Client: The target is a PqqD family protein from Chloroflexota: MTQHLERTYIRRRSDVASRIIEGEAIIVKIKTGENYSLNRVGALVWQMADGTHTLVDIVTAIMDRYDITVDQAQADLSELVSELEREQLVEVGEAPLHS

The starting nanobody, numbered sequentially along its chain, is: DVQLVESGGGLVQAGGSLRLSCAASGFTFSTDIMYWGRQAPGKGREWVSGISRFGGFTAYASSVKGRFTISRDNAKNTLYLQMNNLKPEDTALYYCVKLSKDDDSLYPKDIDLAYWGQGTQVTVSS

Structure prediction before any mutation:
Amino acid sequence: MTQHLERTYIRRRSDVASRIIEGEAIIVKIKTGENYSLNRVGALVWQMADGTHTLVDIVTAIMDRYDITVDQAQADLSELVSELEREQLVEVGEAPLHS
Amino acid sequence: DVQLVESGGGLVQAGGSLRLSCAASGFTFSTDIMYWGRQAPGKGREWVSGISRFGGFTAYASSVKGRFTISRDNAKNTLYLQMNNLKPEDTALYYCVKLSKDDDSLYPKDIDLAYWGQGTQVTVSS
């Protein structure tokens, strides 16, 4: 899925609403009311999910704020992106995702 | 065999707190989405909350949002539910839940086809 981190972009879907509260994200699917929460690391990823950042950019941002190895950051990010995509909260592409 | 053993239930007054634990064995806990479910007297089984494999992505039933917190410790193969501001309507048998088939959603499609523990009783008096 994320084999090309330098060319993979993610963008929050337009059919969700979200808010950052104390560094954590609250996300709601507008049509169904299904709600989700992301911890501080997940909220950082969510905030950067605007279609203009690669997964490498996001790994870099995680490592700037947390004391973890690049391998751990990449593995954790890849899993979170897969989870967000499976819940239909983000779009994933291999080019910038312009609105 | 999959084993899910819940503990931490009890009798508590309205407004009180309890922390439930679930000891998991017989499968690779860290690779599974985990859930809490409950069954109130005379009612069907109800999904309460779900948590991602690494614990950072969660979802809650609207009736418990803001009062309950799901968490997990993958090193200890343990799932937790912190329940605050408990209400009489929270009275139920609480279960740790793992789906029998791959289901990648925090909102499971058929929780009745899952592995359920034996449950721990929570009773909230008014």

Consultant: All structures here are computer models, and the effects on binding are predicted from them rather than measured.

Client: What does Tyr107Asn do in the binder's CDR3?

Consultant: It is predicted to weaken binding greatly. Tyr107 lies against the target's Glu34 and Tyr36 and hydrogen-bonds to the backbone and side chain of Asn35 between them. Asparagine offers only a hydrogen bond to Glu34. New contacts from binder residues Ala59, Tyr60 and Ser62 apparently cannot make up for the missing ring.

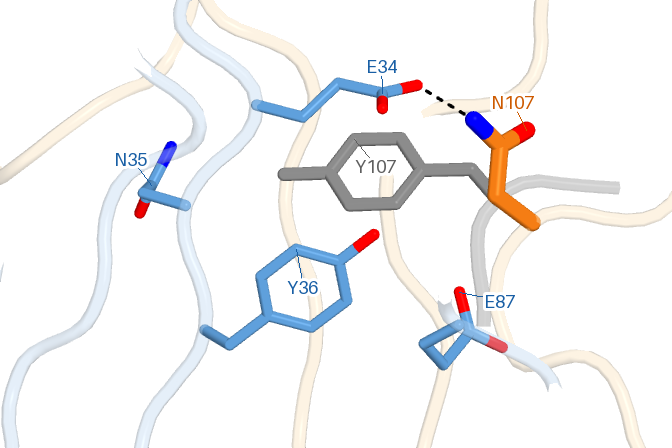
Tyr107Asn, with the old side chain in gray, the new one in orange, and target residues Glu34, Asn35 and Tyr36 in blue. Dashes in these pictures mark polar contacts in a single prediction; the discussion ignores those that don't recur across predictions.

Client: What about Phe57Pro in CDR2 with Ser105Lys in CDR3?

Consultant: This candidate scores below the parent sequence, still the starting design. Phe57 covers a largely hydrophobic target patch of Tyr36, Leu38, Glu83, Leu84, Glu87 and Leu89, of which proline reaches just Leu38 and Glu83. Lys105 gives up serine's hydrogen bond to the target's Glu87 and approaches its like-charged Lys29. Binder Arg53 also loses its salt bridge to target Glu79. Either mutation could be responsible.

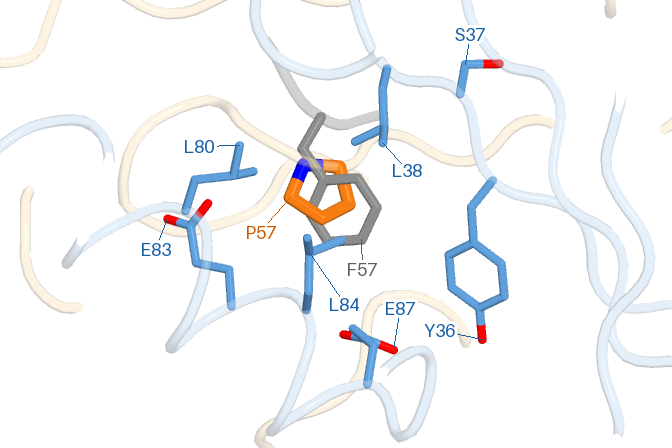
Phe57Pro with target residues Tyr36, Leu38, Glu83 and Leu84.

Client: And Gly56Val alone, in CDR2?

Consultant: It is computed to be unfavorable. The backbone hydrogen bond to the target's Asn39 survives, and valine adds packing against Asn39, Val41 and Leu80 there, so the contacts do not explain the decline.

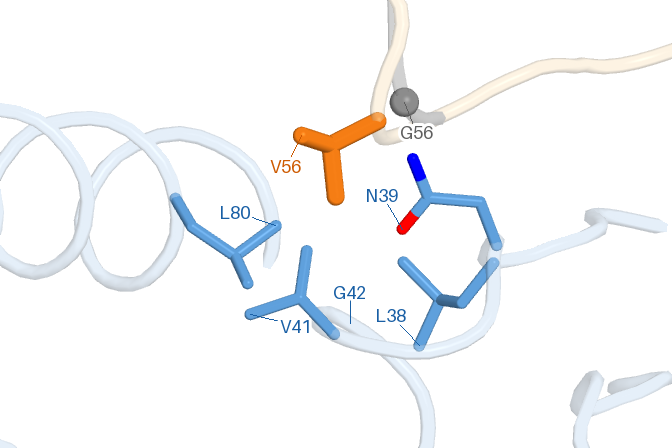
Gly56Val beside the target's Asn39, Val41 and Leu80.

Client: How do Gly56Ser, Phe57Ile, Ala59Leu and Leu106Thr fare together?

Consultant: They make a much poorer predicted binder, with no reliable placement on the target. In the parent sequence, Phe57 covers the hydrophobic patch, while Leu106 in CDR3 touches the target's Tyr36 and bonds through its backbone to Glu87. Disturbing both loops may be too much, but no single mutation can be blamed.

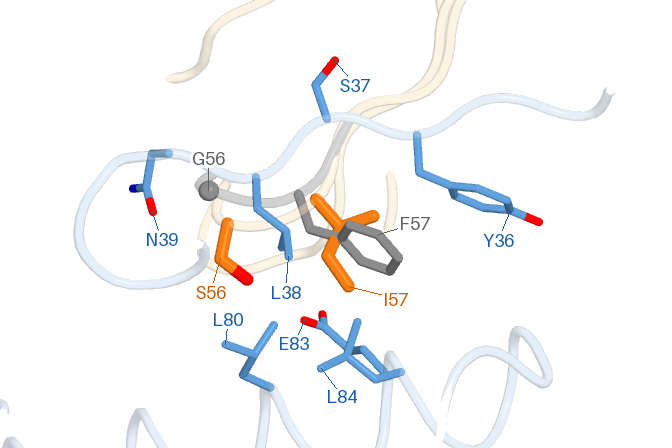
Phe57Ile and Gly56Ser laid onto the parent sequence's pose, near target residues Tyr36, Leu38 and Asn39.

Client: What happens with Phe57Trp and Leu106His?

Consultant: The pair is predicted to weaken binding sharply. The nanobody sits differently, with Trp57 against the target's Asp76, Glu79, Leu80 and Glu83 and hydrogen-bonded to the Asp76 backbone. Binder His106 has no lasting contact. Perhaps the larger ring does not fit where phenylalanine does, though the histidine may also contribute.

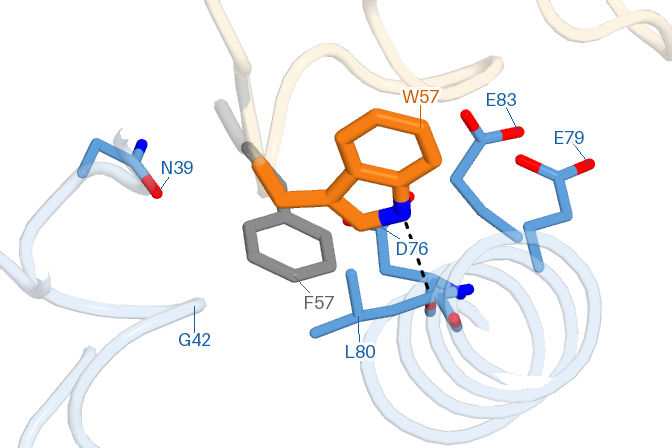
Phe57Trp, with the old binder laid onto the new pose, near target residues Asp76, Glu79, Leu80 and Glu83.

Client: How about Asp104Asn and Tyr107Leu, both in CDR3?

Consultant: That candidate scores far below the parent sequence. Neutral Asn104 still touches the target's Arg86, but a backbone hydrogen bond replaces the salt bridge. Leu107 keeps the contact with target Glu34 while losing Tyr36 and the hydrogen bonds to Asn35. The resemblance to Tyr107Asn suggests that position 107 accounts for much of the loss.

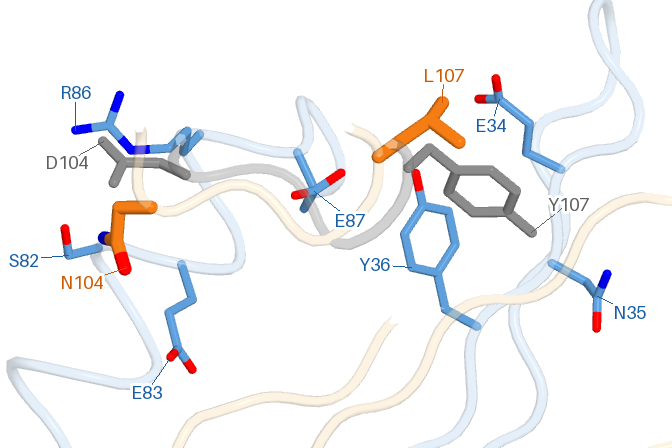
Tyr107Leu and Asp104Asn with the target's Glu34, Tyr36 and Arg86.

Client: What comes of Phe54Trp, Phe57Gly, Asp104Trp and Leu106Phe?

Consultant: The combination is computed to be highly unfavorable, and its modelled position is too uncertain to read contacts from. Glycine removes the side chain covering the hydrophobic patch, and Trp104 cannot form a salt bridge with the target's Arg86. Added bulk elsewhere seems no substitute.

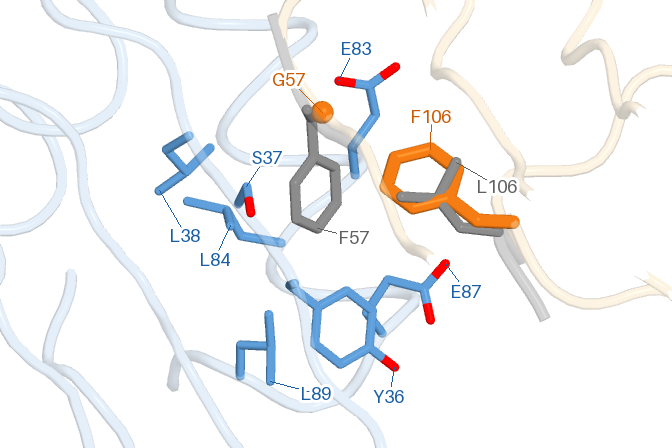
Phe57Gly and Leu106Phe laid onto the parent sequence's pose, near target residues Tyr36, Leu38 and Glu87.

Client: And Phe54Leu by itself, in CDR2?

Consultant: It is predicted to strengthen binding. Phenylalanine rests on the target's Glu79, whereas leucine rests on its Asp76. A smaller aliphatic side chain may settle more easily along this acidic helix than an aromatic ring does. This candidate becomes the parent sequence.

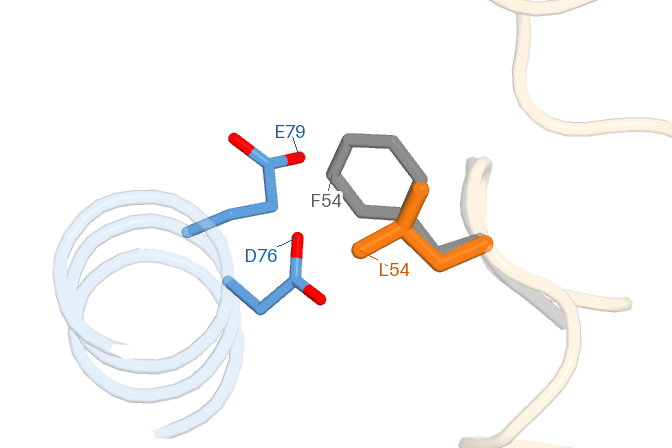
Phe54Leu beside the target's Asp76 and Glu79.

Client: What do Ser52Gly, Gly56His, Phe57Leu and Thr58Ser do to CDR2?

Consultant: They give a better predicted binder, and all four are carried forward. His56 keeps the backbone bond to the target's Asn39, adds another hydrogen bond to it, and nestles against Asn39, Val41 and Leu80. Leu57 covers less than phenylalanine but holds target residues Tyr36, Leu38, Glu83 and Leu84. Ser58 preserves the backbone pairing with target Ser37, and position 52 still only grazes Glu83.

The backbones of binder Arg53 and Gly55 also gain hydrogen bonds to the target's Glu83 and Asn39, respectively. Histidine's mix of packing and polarity is a plausible contributor, but its effect is not isolated.

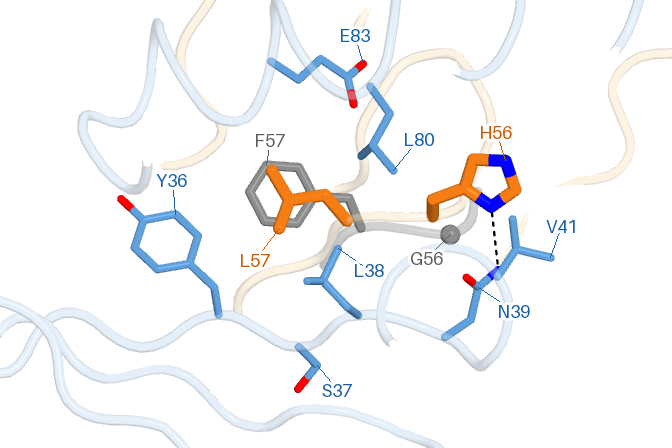
Phe57Leu and Gly56His with target residues Tyr36, Leu38, Asn39, Val41 and Leu80.

Client: From there, what about His56Tyr, Leu57His, Ala59Ser and Tyr107Trp?

Consultant: This set scores below the new parent sequence. Tyr56 trades the side-chain hydrogen bond with the target's Asn39 for one with Asp76. His57 and Ser59 both lose their packing against target Tyr36, while Trp107 retains it and bonds to Asn35 only at the backbone. Placing polar histidine on the hydrophobic patch may be part of the cost.

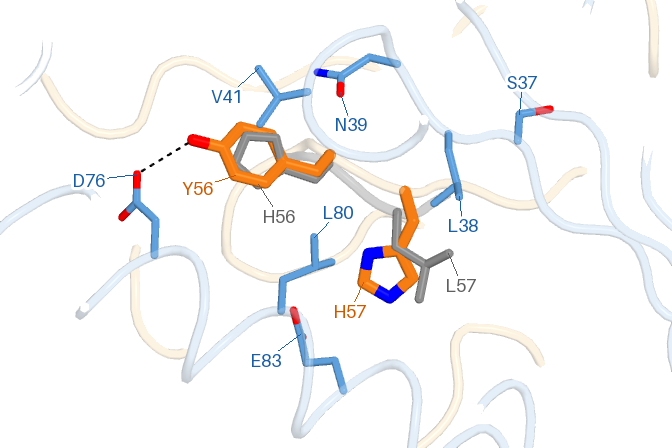
His56Tyr and Leu57His among the target's Leu38, Asn39, Asp76 and Leu80.

Client: How does Leu54Val with Leu57Lys compare?

Consultant: It is predicted to weaken binding severely, and no dependable arrangement emerges. In the parent sequence, Leu54 touches the target's Asp76 and Glu79, and Leu57 meets its Leu38 and Leu84. Burying a charge against those leucines is probably costly, although the shorter valine could matter too.

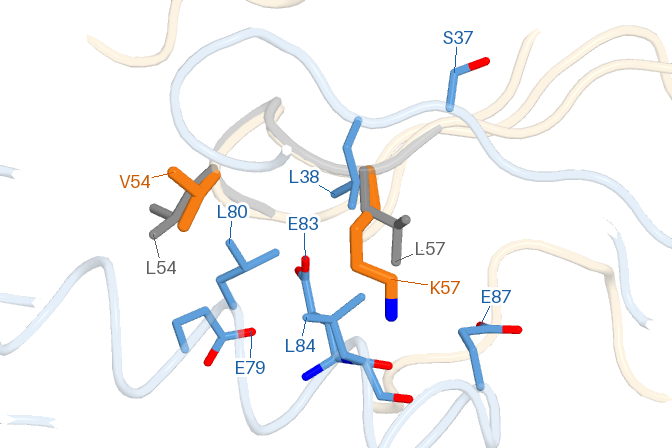
Leu57Lys and Leu54Val laid onto the parent sequence's pose, near target residues Leu38, Glu79 and Leu84.

Client: What about Asp32Tyr in CDR1 and Lys101Glu in CDR3?

Consultant: The candidate scores about level with the parent sequence and is not kept. Neither position touches the target consistently, before or after, which probably explains why even a charge reversal matters so little.

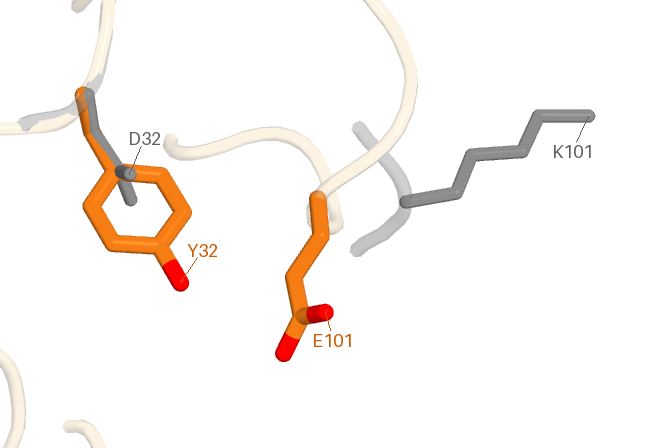
Asp32Tyr and Lys101Glu, with no target residue near enough to draw.

Client: And Asp32Tyr on its own?

Consultant: It is computed to be neutral, so the parent sequence stays. Like the aspartate, the tyrosine finds no steady partner on the target.

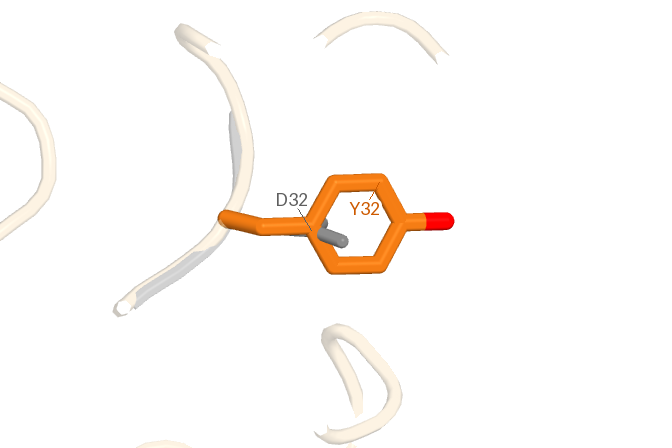
Asp32Tyr, with no target residue within drawing range.

Client: What does Asp104Gly do?

Consultant: Predicted binding is essentially unchanged, and Asp104 stays. Glycine gives up the packing and salt bridge with the target's Arg86 and merely brushes Arg86 and Glu87. That charge pair seems to add little, perhaps because water competes for both partners.

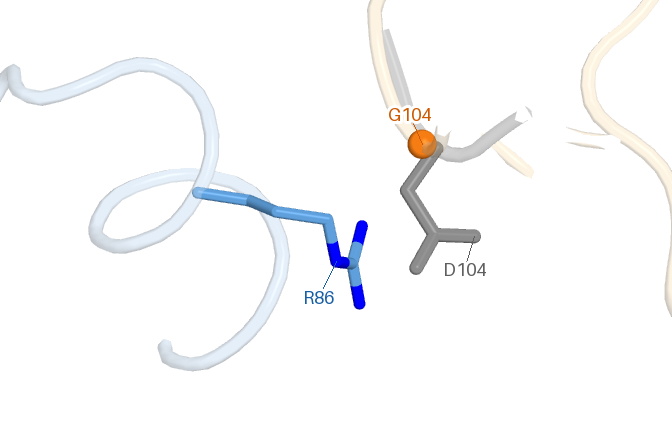
Asp104Gly beside the target's Arg86.

Client: How do His56Phe, Leu57Arg, Asp104Lys and Tyr107Thr turn out?

Consultant: They yield a far poorer predicted binder that cannot be placed with confidence. Judging from the parent sequence, Arg57 would bring charge to the hydrophobic patch, Lys104 would face the target's positive Arg86, and Thr107 would offer less surface to its Tyr36. Phe56 also lacks histidine's hydrogen-bonding atoms. Any of these could contribute.

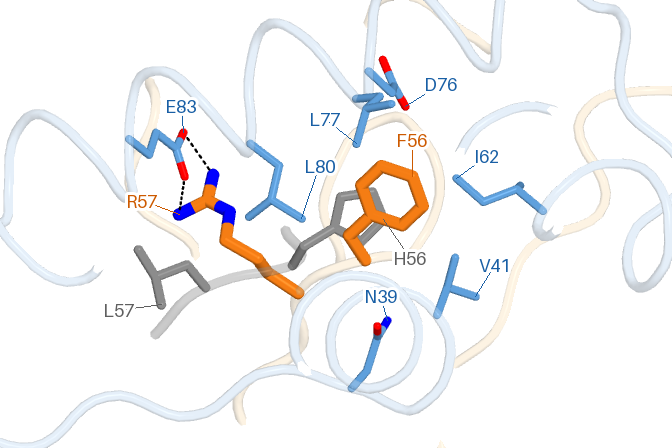
His56Phe and Leu57Arg with target residues Asn39, Val41, Leu80 and Glu83.

Client: What about Leu99Ala and Tyr107Ile in CDR3?

Consultant: The pair is computed to be favorable and joins the parent sequence. Ile107 loses tyrosine's hydrogen bonds to the target's Asn35 but still lies against Glu34 and Tyr36. The binder's framework engages Asn35, with Tyr60 now pairing backbone to backbone and Lys65 adding a hydrogen bond, and binder Leu57 extends to target Leu89. Position 99 has no steady target contact either way, so any effect is presumably indirect. The two mutations' shares cannot be separated.

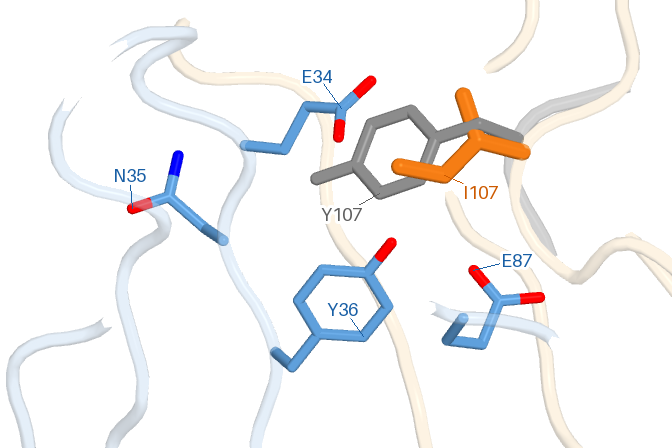
Tyr107Ile with the target's Glu34, Asn35 and Tyr36.

Client: And His56Met with Ile107Tyr?

Consultant: This candidate scores about the same as the parent sequence and is not adopted. Met56 keeps the backbone bond and the packing on target residues Asn39, Val41 and Leu80, without histidine's extra hydrogen bond. Tyr107 regains its bonds to target Asn35, while binder Gly55 loses its bond to Asn39 and Leu57 withdraws from target Leu89. The changes may cancel, or each may be minor.

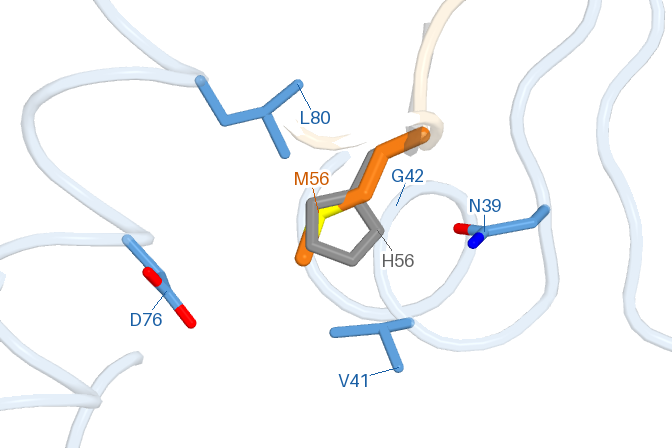
His56Met beside target residues Asn39, Val41 and Leu80.

Client: Which design is best overall?

Consultant: The one carrying Ser52Gly, Phe54Leu, Gly56His, Phe57Leu, Thr58Ser, Leu99Ala and Tyr107Ile. It is a far better predicted binder than the start, with a confidently modelled interface: DVQLVESGGGLVQAGGSLRLSCAASGFTFSTDIMYWGRQAPGKGREWVSGIGRLGHLSAYASSVKGRFTISRDNAKNTLYLQMNNLKPEDTALYYCVKASKDDDSLIPKDIDLAYWGQGTQVTVSS

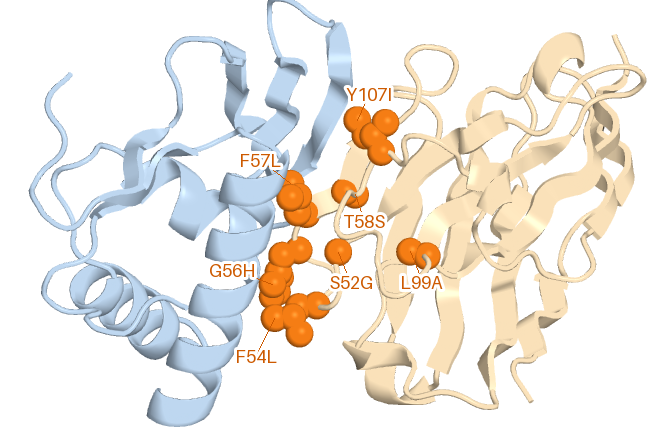
The whole final complex, with the target pale blue, the binder pale orange, and side chains that differ from the start as orange spheres.

Client: So what does this target want from a binder?

Consultant: The predictions favor backbone pairing from binder positions 56, 58 and 60 to the target's Asn39, Ser37 and Asn35, supported by hydrophobic packing. Position 57 suits leucine or phenylalanine against the target's Tyr36, Leu38 and Leu84. Position 107 suits isoleucine or tyrosine, reaching both Glu34 and Tyr36 on the target. Histidine or methionine fits at 56, over target Val41 and Leu80, and leucine is preferred to phenylalanine at 54. Binder positions 32 and 101 appear tolerant, and the salt bridge from 104 looks dispensable.

They disfavor valine at 56 and asparagine at 107. Charged or polar residues, glycine, proline, isoleucine and tryptophan at 57 also look best avoided, as do leucine and threonine at 107, though each of these appears only alongside other mutations.